Client: The target is a tellurite resistance methyltransferase TehB-like domain-containing protein: MDTQLKWNTKHKERLTQMDGSSPNPRLVKLSDYLNGGIALDLACGLGGNSLYLSQKNYKVHAMDISEVAIAYIQDQAVKKNVSIDAQIADLTALDHFTWENRTYDMIVVTYYLDRSLFPLIKKILKEGGCFFMETYYQSPKTENQGVSNQYKLKSKELLNEFGDWKVLFYEENEHEGRQTIFCQK

The starting design is a 64-residue minibinder: RRRPAVEVREILVRDPADRPEGLRGFMRLLQRFNEEAEDDEDGTAVYRMEDGAFRLTVTRRRDQ

The predicted pose of the binder on its target:
């Protein structure tokens, strides 16, 4: 399966249909906690969160498998004169990258789930650094959202995974089938 | 008296030093929230730290 081709196709469709680069609304509502530094946006897509974080005084490192998405972010960063280092990367093969401990002040993951990333995230986030994640969960109210259950969180999964950190925000929305956490290491 | 189309249940956890206990209480509330949902209802459960306290909010809507 060519994951890059799949996502290139999806992002081309989004760009054709709408201006598809908006930040996550829950992340925007947490703006008082966004104090700048170095941010990592994993599976950044068209860069809505990356662009938003750059406006909040972050130097943003953005990664996505889609070259279409990365090209779009790079163009937007130039047009908006903001600091985004956007890189094409296969997030299932991040062990091919050299990762320094305690590098990031902020790590963001939205609508991407690979549980093997949780140990990496915990390693590379600074003490006092913040983690934001939102994706689909197995809500009792969701119908098929085009995502199989193996790619959805279970109820309370992010609380169980990160509950020993300082949890500042957590939400489960049954109708949209989304689970959101914002926490500080 | 009419039942509202939107119901809100809210719990304030006033002792921030008991963060693990507050979070565990939220997890129990979330469990009940999931169990109490009617077929024509959906809702949102939120845990939020504000001013050193933890606010747990459950909102239910029936116009689904």
């Amino acid at each position: 399966m060519d994951t890059q081709l799949k996502w290139n196709t999806k992002h081309k469709e989004r760009l054709t249909q709408m201006d598809g680069s908006s930040p996550n609304p829950r992340l925007v509502k947490l703006s008082d906690y966004l104090n700048g530094g170095i941010a990592l946006d994993l599976a950044c897509g068209l860069g809505g969160n990356s662009l938003y974080l750059s406006q909040k005084n972050y130097k943003v490192h953005a990664m996505d498998i889609s070259e279409v998405a990365i090209a779009y972010i790079q163009d937007q960063a130039v047009k908006k004169n903001v600091s985004i280092d956007a890189q094409i990367a296969d997030l299932t093969a991040l062990d091919h990258f050299t990762w320094e401990n305690r590098t990031y002040d902020m790590i963001v993951v939205t609508y991407y789930l690979d549980r093997s990333l949780f140990p990496l995230i915990k390693k590379i986030l600074k003490e006092g650094g913040c983690f934001f994640m939102e994706t689909y969960y197995q809500s009792p109210k969701t119908e098929n959202q085009g995502v199989s259950n193996q790619y959805k969180l279970k109820s309370k999964e992010l609380l169980n995974e990160f509950g020993d950190w300082k949890v500042l925000f957590y939400e489960e929305n049954e109708h949209e089938g989304r689970q959101t956490i914002f926490c500080q290491k | 008296r009419r039942r509202p189309a939107v119901e809100v249940r809210e719990i304030l956890v006033r002792d921030p030093a008991d963060r693990p206990e507050g979070l565990r209480g939220f997890m129990r509330l979330l469990q009940r929230f999931n169990e109490e949902a009617e077929d024509d209802e959906d809702g949102t459960a939120v845990y939020r730290m504000e001013d050193g306290a933890f606010r747990l909010t459950v909102t239910r809507r029936r116009d689904q």

Where do they meet?

Consultant: The binder's second strand pairs with the target's backbone from Leu168 to Glu174, while its first helix lies against target Lys156 and Leu159. All structures and binding outcomes here are computed predictions, not measurements.

Client: Binder Tyr47, on that strand, rests against target Val167 and pairs backbones with Tyr170. Does p.Tyr47Ala give better predicted affinity than the start?

Consultant: No, far poorer predicted affinity. The variant has no reliable placement on the target, suggesting that this starting interface depends on the ring's packing.

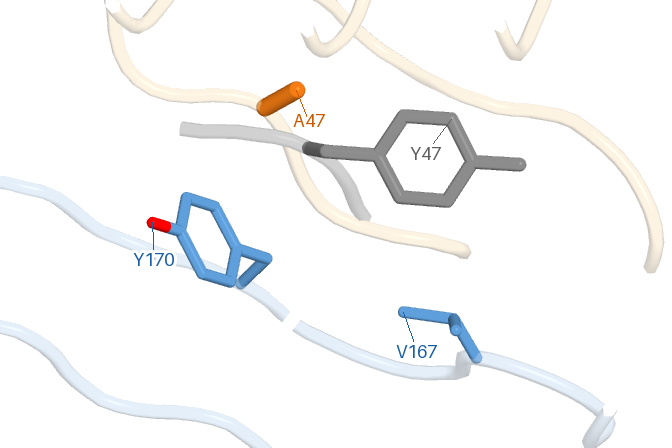
The p.Tyr47Ala edit, overlaid on the earlier pose, with the old side chain gray, the new one orange, and target Val167 and Tyr170 blue. Only one of the repeated predictions is pictured each time, with dashes for its possible hydrogen bonds; the text counts only contacts that most of the models share.

Client: Binder Ala45 pairs backbones with target Glu172. Does p.Ala45His favour or disfavour binding?

Consultant: It strongly disfavours predicted binding, and no dependable complex emerges. Histidine may be too bulky to let the strands meet.

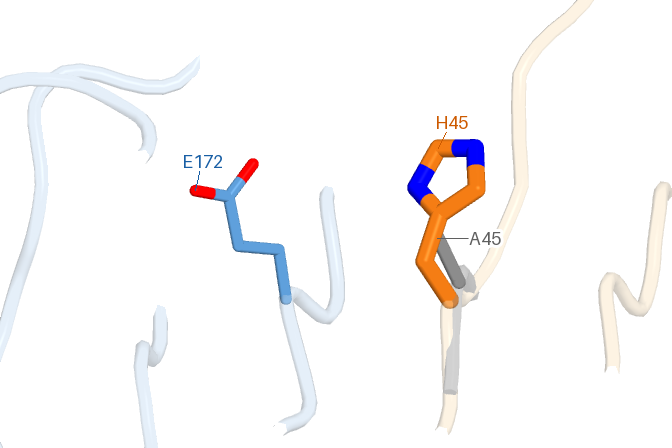
The p.Ala45His edit beside target Glu172.

Client: In the binder's helix, Leu23 touches target Leu159 and Gly163. Is p.Leu23Tyr a stronger binder?

Consultant: No, it is predicted to be much weaker. Its docking is uncertain, perhaps because a rigid aromatic ring cannot fit where leucine sits.

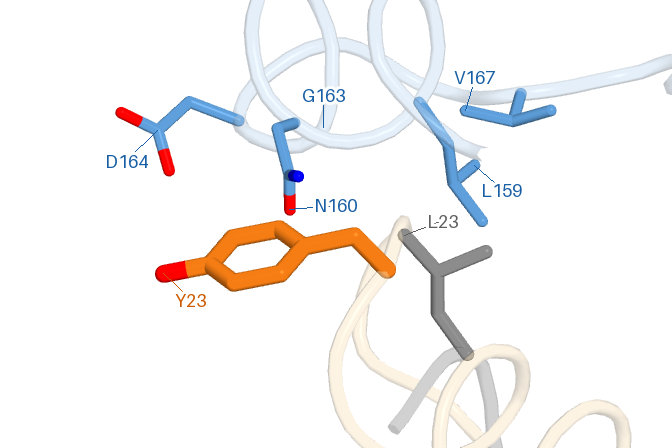
The p.Leu23Tyr edit near target Leu159, Gly163 and Val167.

Client: Binder Gly43 hydrogen-bonds through its backbone to target Glu174. How would p.Gly43Val fare?

Consultant: Likely better than the start, so it becomes the current lead. The Glu174 bonds persist, and binder Tyr47 gains packing against target Tyr170, though some other contacts drop away. Valine prefers strand geometry, so it may steady a stretch that glycine leaves flexible.

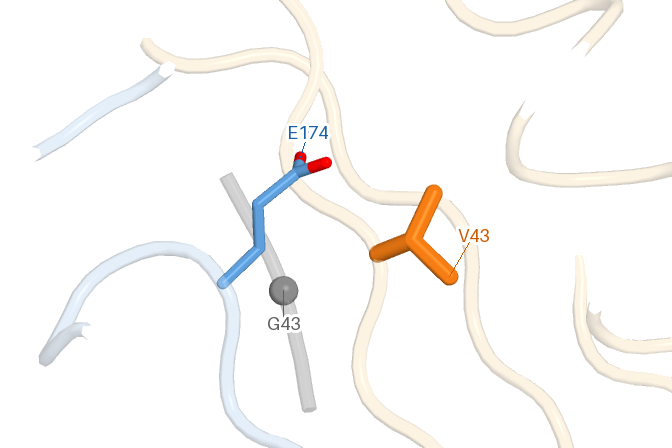
The p.Gly43Val edit beside target Glu174.

Client: Arg19, in the binder's helix, sits close to target Lys166. Does p.Arg19Gln improve affinity over the current lead?

Consultant: Yes, predicted affinity is better, and the edit is kept. Gln19 hydrogen-bonds to the backbone of target Val167. The benefit plausibly comes from trading repulsion between positive charges for that bond.

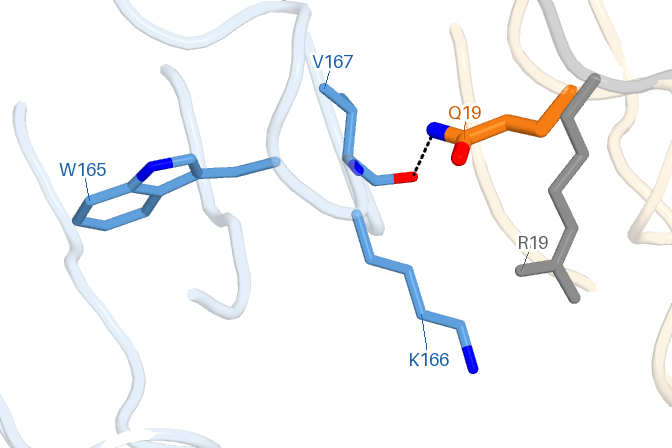
The p.Arg19Gln edit with target Trp165, Lys166 and Val167.

Client: Back at binder Ala45, opposite target Glu172, what does p.Ala45Asn do to binding?

Consultant: It heavily disfavours binding in the prediction, leaving no trustworthy bound arrangement. Taken with histidine, this suggests room for only a small side chain.

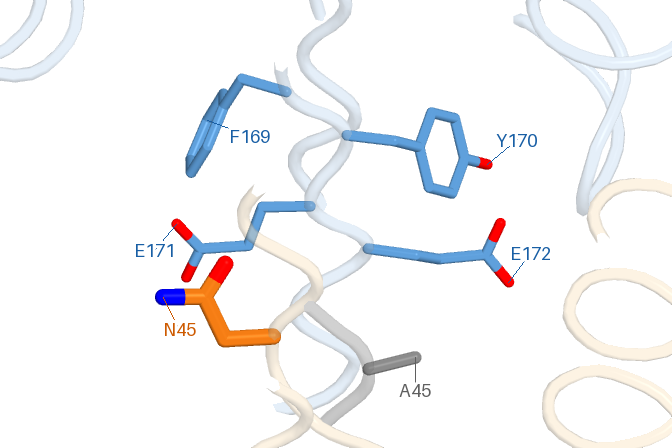
The p.Ala45Asn edit, overlaid on the earlier pose, with target Phe169 through Glu172.

Client: Binder loop residue Asp40 grazes target Lys141, and binder Tyr47 still meets target Val167 and Tyr170. Is p.Asp40Tyr/p.Tyr47Phe stronger?

Consultant: No, it is modelled as far weaker. Phe47 keeps the backbone pairing and lies against both target residues, while Tyr40 finds no lasting partner. Binder Glu38 and Asp39 lose their backbone bonds to target Lys141. A disturbed loop could be responsible, but so could the missing hydroxyl at position 47.

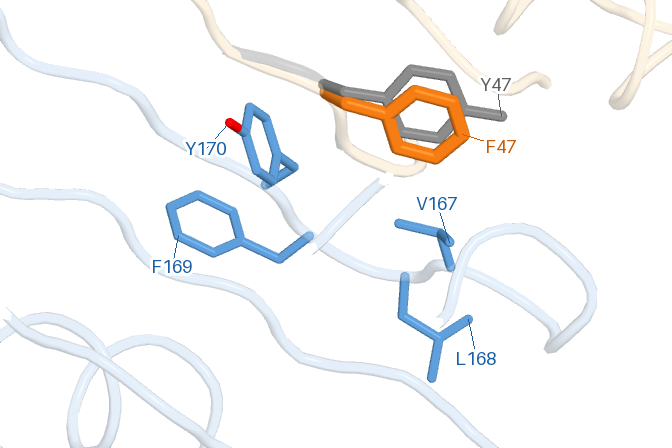
The p.Tyr47Phe edit with target Val167 through Tyr170.

Client: Were the binder to carry p.Tyr47Arg, replacing that same ring against target Val167, how would it fare?

Consultant: Likely far worse than the current lead, with no convincing docked position. A long, charged side chain probably suits this hydrophobic spot poorly.

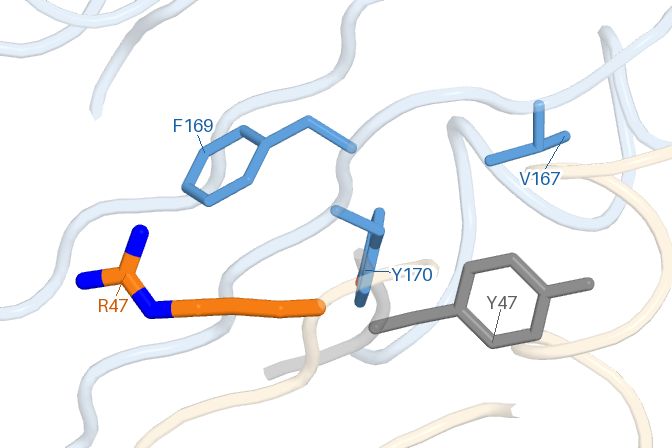
The p.Tyr47Arg edit, overlaid on the earlier pose, with target Val167, Phe169 and Tyr170.

Client: The backbone of binder loop residue Glu38 bonds to target Lys141. Does p.Glu38Trp give better affinity?

Consultant: No, poorer computed affinity. Trp38 only brushes Lys141. Losing the hydrogen bond, along with a negative charge near that lysine, may explain the drop.

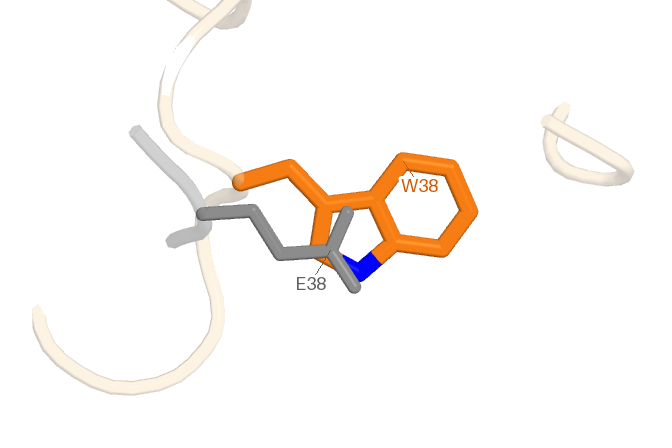
The p.Glu38Trp edit, with no target residue close enough to draw.

Client: Binder helix residue Asn34 lightly touches target Ser155, Lys156, Glu172 and Glu174, while Asp63, in the binder's tail, has no stable contact. Does p.Asn34Lys/p.Asp63Arg favour or disfavour binding?

Consultant: It favours predicted binding, and both edits join the current lead. Lys34 forms a salt bridge with target Glu172 and a hydrogen bond to Tyr137, whereas Arg63 merely skims target Lys141. A lysine reaching an acidic patch is the more plausible cause, but neither edit is tested alone.

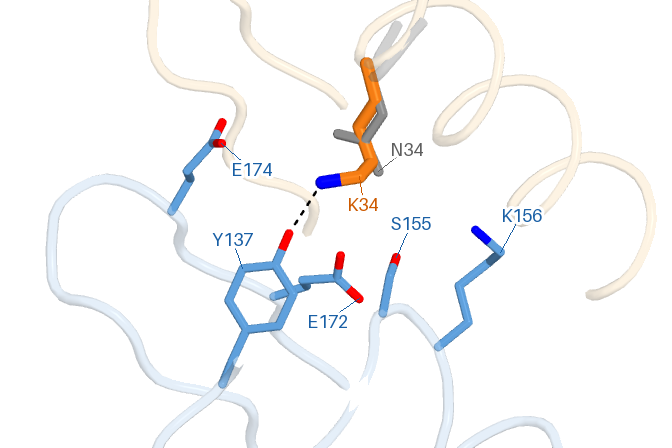
The p.Asn34Lys edit with target Tyr137, Ser155, Lys156, Glu172 and Glu174.

Client: Met27, in the binder's helix, leans on target Lys156 and Leu159. Is p.Met27Leu a stronger binder?

Consultant: No, the prediction is probably weaker, so methionine stays. Leucine touches the same residues, and the contacts don't explain the difference.

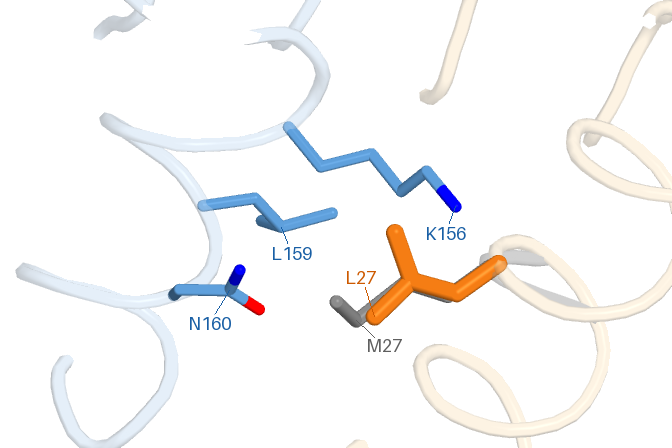
The p.Met27Leu edit with target Lys156, Leu159 and Asn160.

Client: One turn along, binder Leu30 also rests on target Lys156. How would p.Leu30Ile fare?

Consultant: Likely on par with the current lead, which stands. Isoleucine keeps that contact, and its similar size and hydrophobicity seem sufficient.

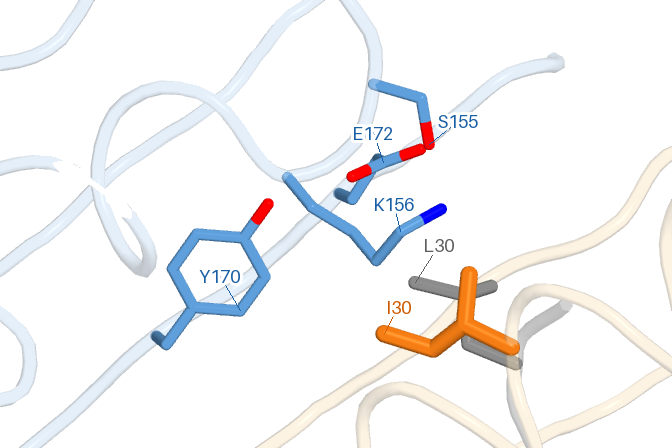
The p.Leu30Ile edit with target Ser155, Lys156, Tyr170 and Glu172.

Client: In the current lead, binder Tyr47 pairs backbones with target Tyr170. Does p.Tyr47Ala give better affinity in this setting?

Consultant: Yes, better predicted affinity, and it is carried forward. Ala47 retains the pairing, and Phe54, on the binder's third strand, now reaches target Val167. The same edit is very damaging in the starting design, but here tyrosine is no longer packed against Val167. The intervening edits may secure the interface enough for the ring to go and Phe54 to move in.

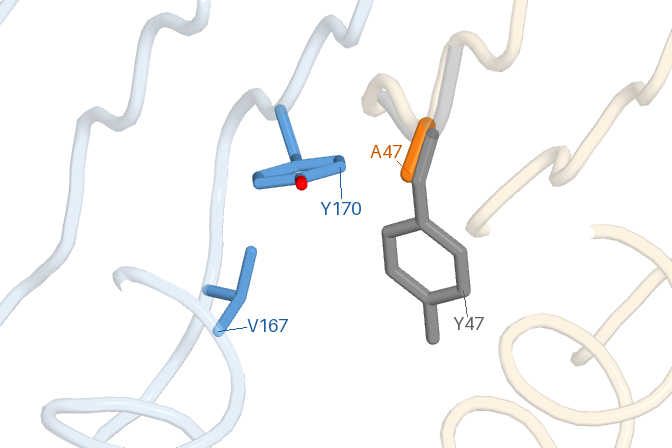
The p.Tyr47Ala edit with target Val167 and Tyr170.

Client: Binder Gln19 bonds to the backbone of target Val167. Does p.Gln19Leu help or hinder binding?

Consultant: It hinders modelled binding. Leucine makes only glancing contact with Val167 and cannot offer a side-chain hydrogen bond. That suggests glutamine contributes more than the removal of arginine's charge.

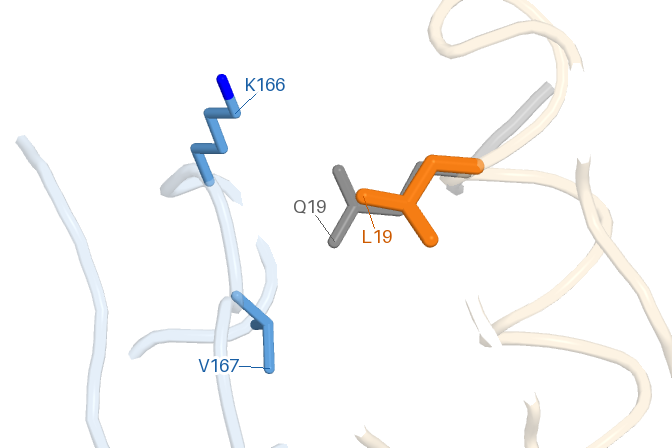
The p.Gln19Leu edit with target Lys166 and Val167.

Client: Arg48, on the binder's pairing strand, lies against target Phe169. Is p.Arg48Tyr stronger?

Consultant: No, it is expected to bind about as well, and is not kept. Tyr48 also meets Phe169, as does binder Val46. Either a long side chain or a ring apparently covers this surface adequately.

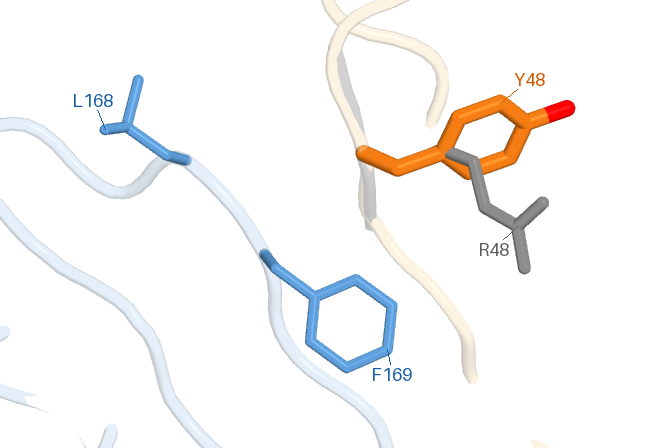
The p.Arg48Tyr edit with target Leu168 and Phe169.

Client: Binder Leu23 now sits against target Val167. How would a design with p.Leu23Lys fare?

Consultant: Likely worse than the current lead. Lys23 still touches Val167 and adds hydrogen bonds to the backbones of target Gly163 and Trp165, but binder Gln19 loses its bond to Val167. That loss, and the cost of partly burying a charge, may outweigh the gains.

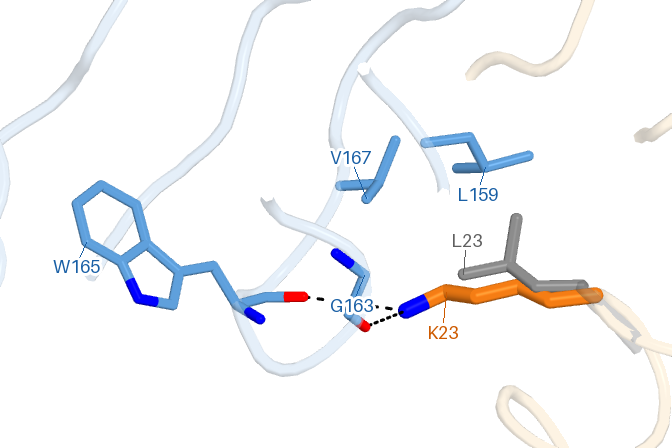
The p.Leu23Lys edit with target Leu159, Gly163, Trp165 and Val167.

Client: Gln31, in the binder's helix, hydrogen-bonds to target Lys156. Does p.Gln31Asp improve affinity?

Consultant: No, predicted affinity is about equal, so glutamine stays. Asp31 makes a salt bridge with Lys156, but aspartate's lower preference for helices may offset any added attraction.

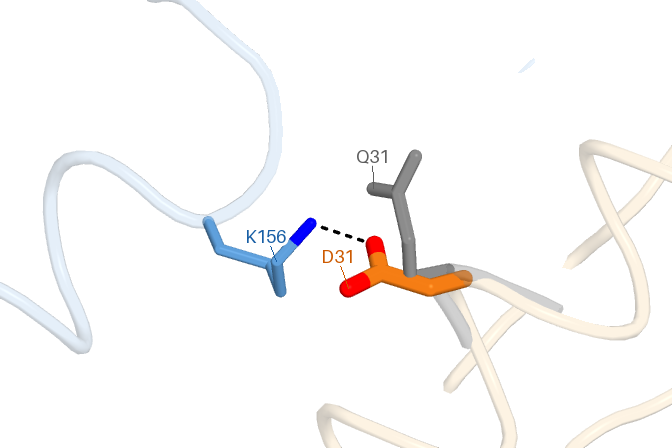
The p.Gln31Asp edit beside target Lys156.

Client: Binder Val43 meets target Glu174 through backbone bonds and packing. Does p.Val43Ile favour or disfavour binding?

Consultant: Neither, by prediction, and valine remains. Isoleucine makes the same contacts. Both branch at the beta carbon and presumably support the strand equally well.

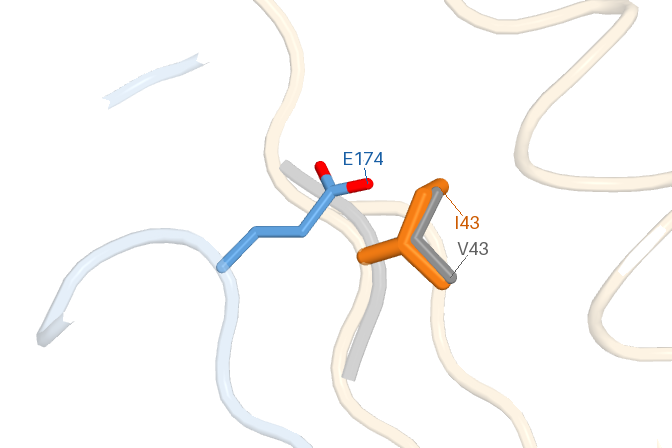
The p.Val43Ile edit beside target Glu174.

Client: Which design is best overall?

Consultant: The one carrying p.Arg19Gln/p.Asn34Lys/p.Gly43Val/p.Tyr47Ala/p.Asp63Arg, predicted to bind far better than the start, with a confidently modelled interface: RRRPAVEVREILVRDPADQPEGLRGFMRLLQRFKEEAEDDEDVTAVARMEDGAFRLTVTRRRRQ

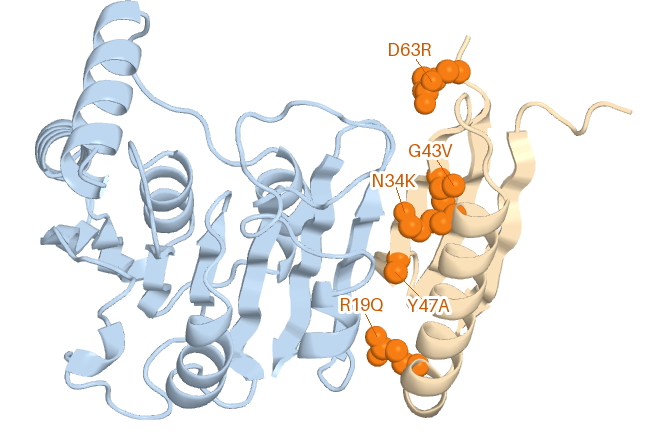
The final complex, with the target pale blue, the binder pale orange, and side chains that differ from the start as orange spheres.

Client: What does this target want from a binder?

Consultant: The predictions favour a strand whose positions 43, 45, 47 and 49 pair backbones with target Glu174, Glu172, Tyr170 and Leu168. Valine or isoleucine suits 43, and alanine suits 45. Alanine is preferred at 47 only in the improved background, where binder Phe54 covers target Val167.

On the binder's helix, they favour glutamine at 19 for the target's Val167 backbone, and hydrophobic Leu23, Phe26, Met27 and leucine or isoleucine at 30 across target Lys156, Leu159, Val167 and Tyr170. Lysine at 34, seen only together with Arg63, complements target Glu172 and Glu174. Binder position 31 accepts glutamine or aspartate, and 48 arginine or tyrosine.

The predictions argue against histidine or asparagine at 45, tyrosine or lysine at 23, arginine or leucine at 19, arginine at 47, and tryptophan at 38, where the binder's loop holds target Lys141.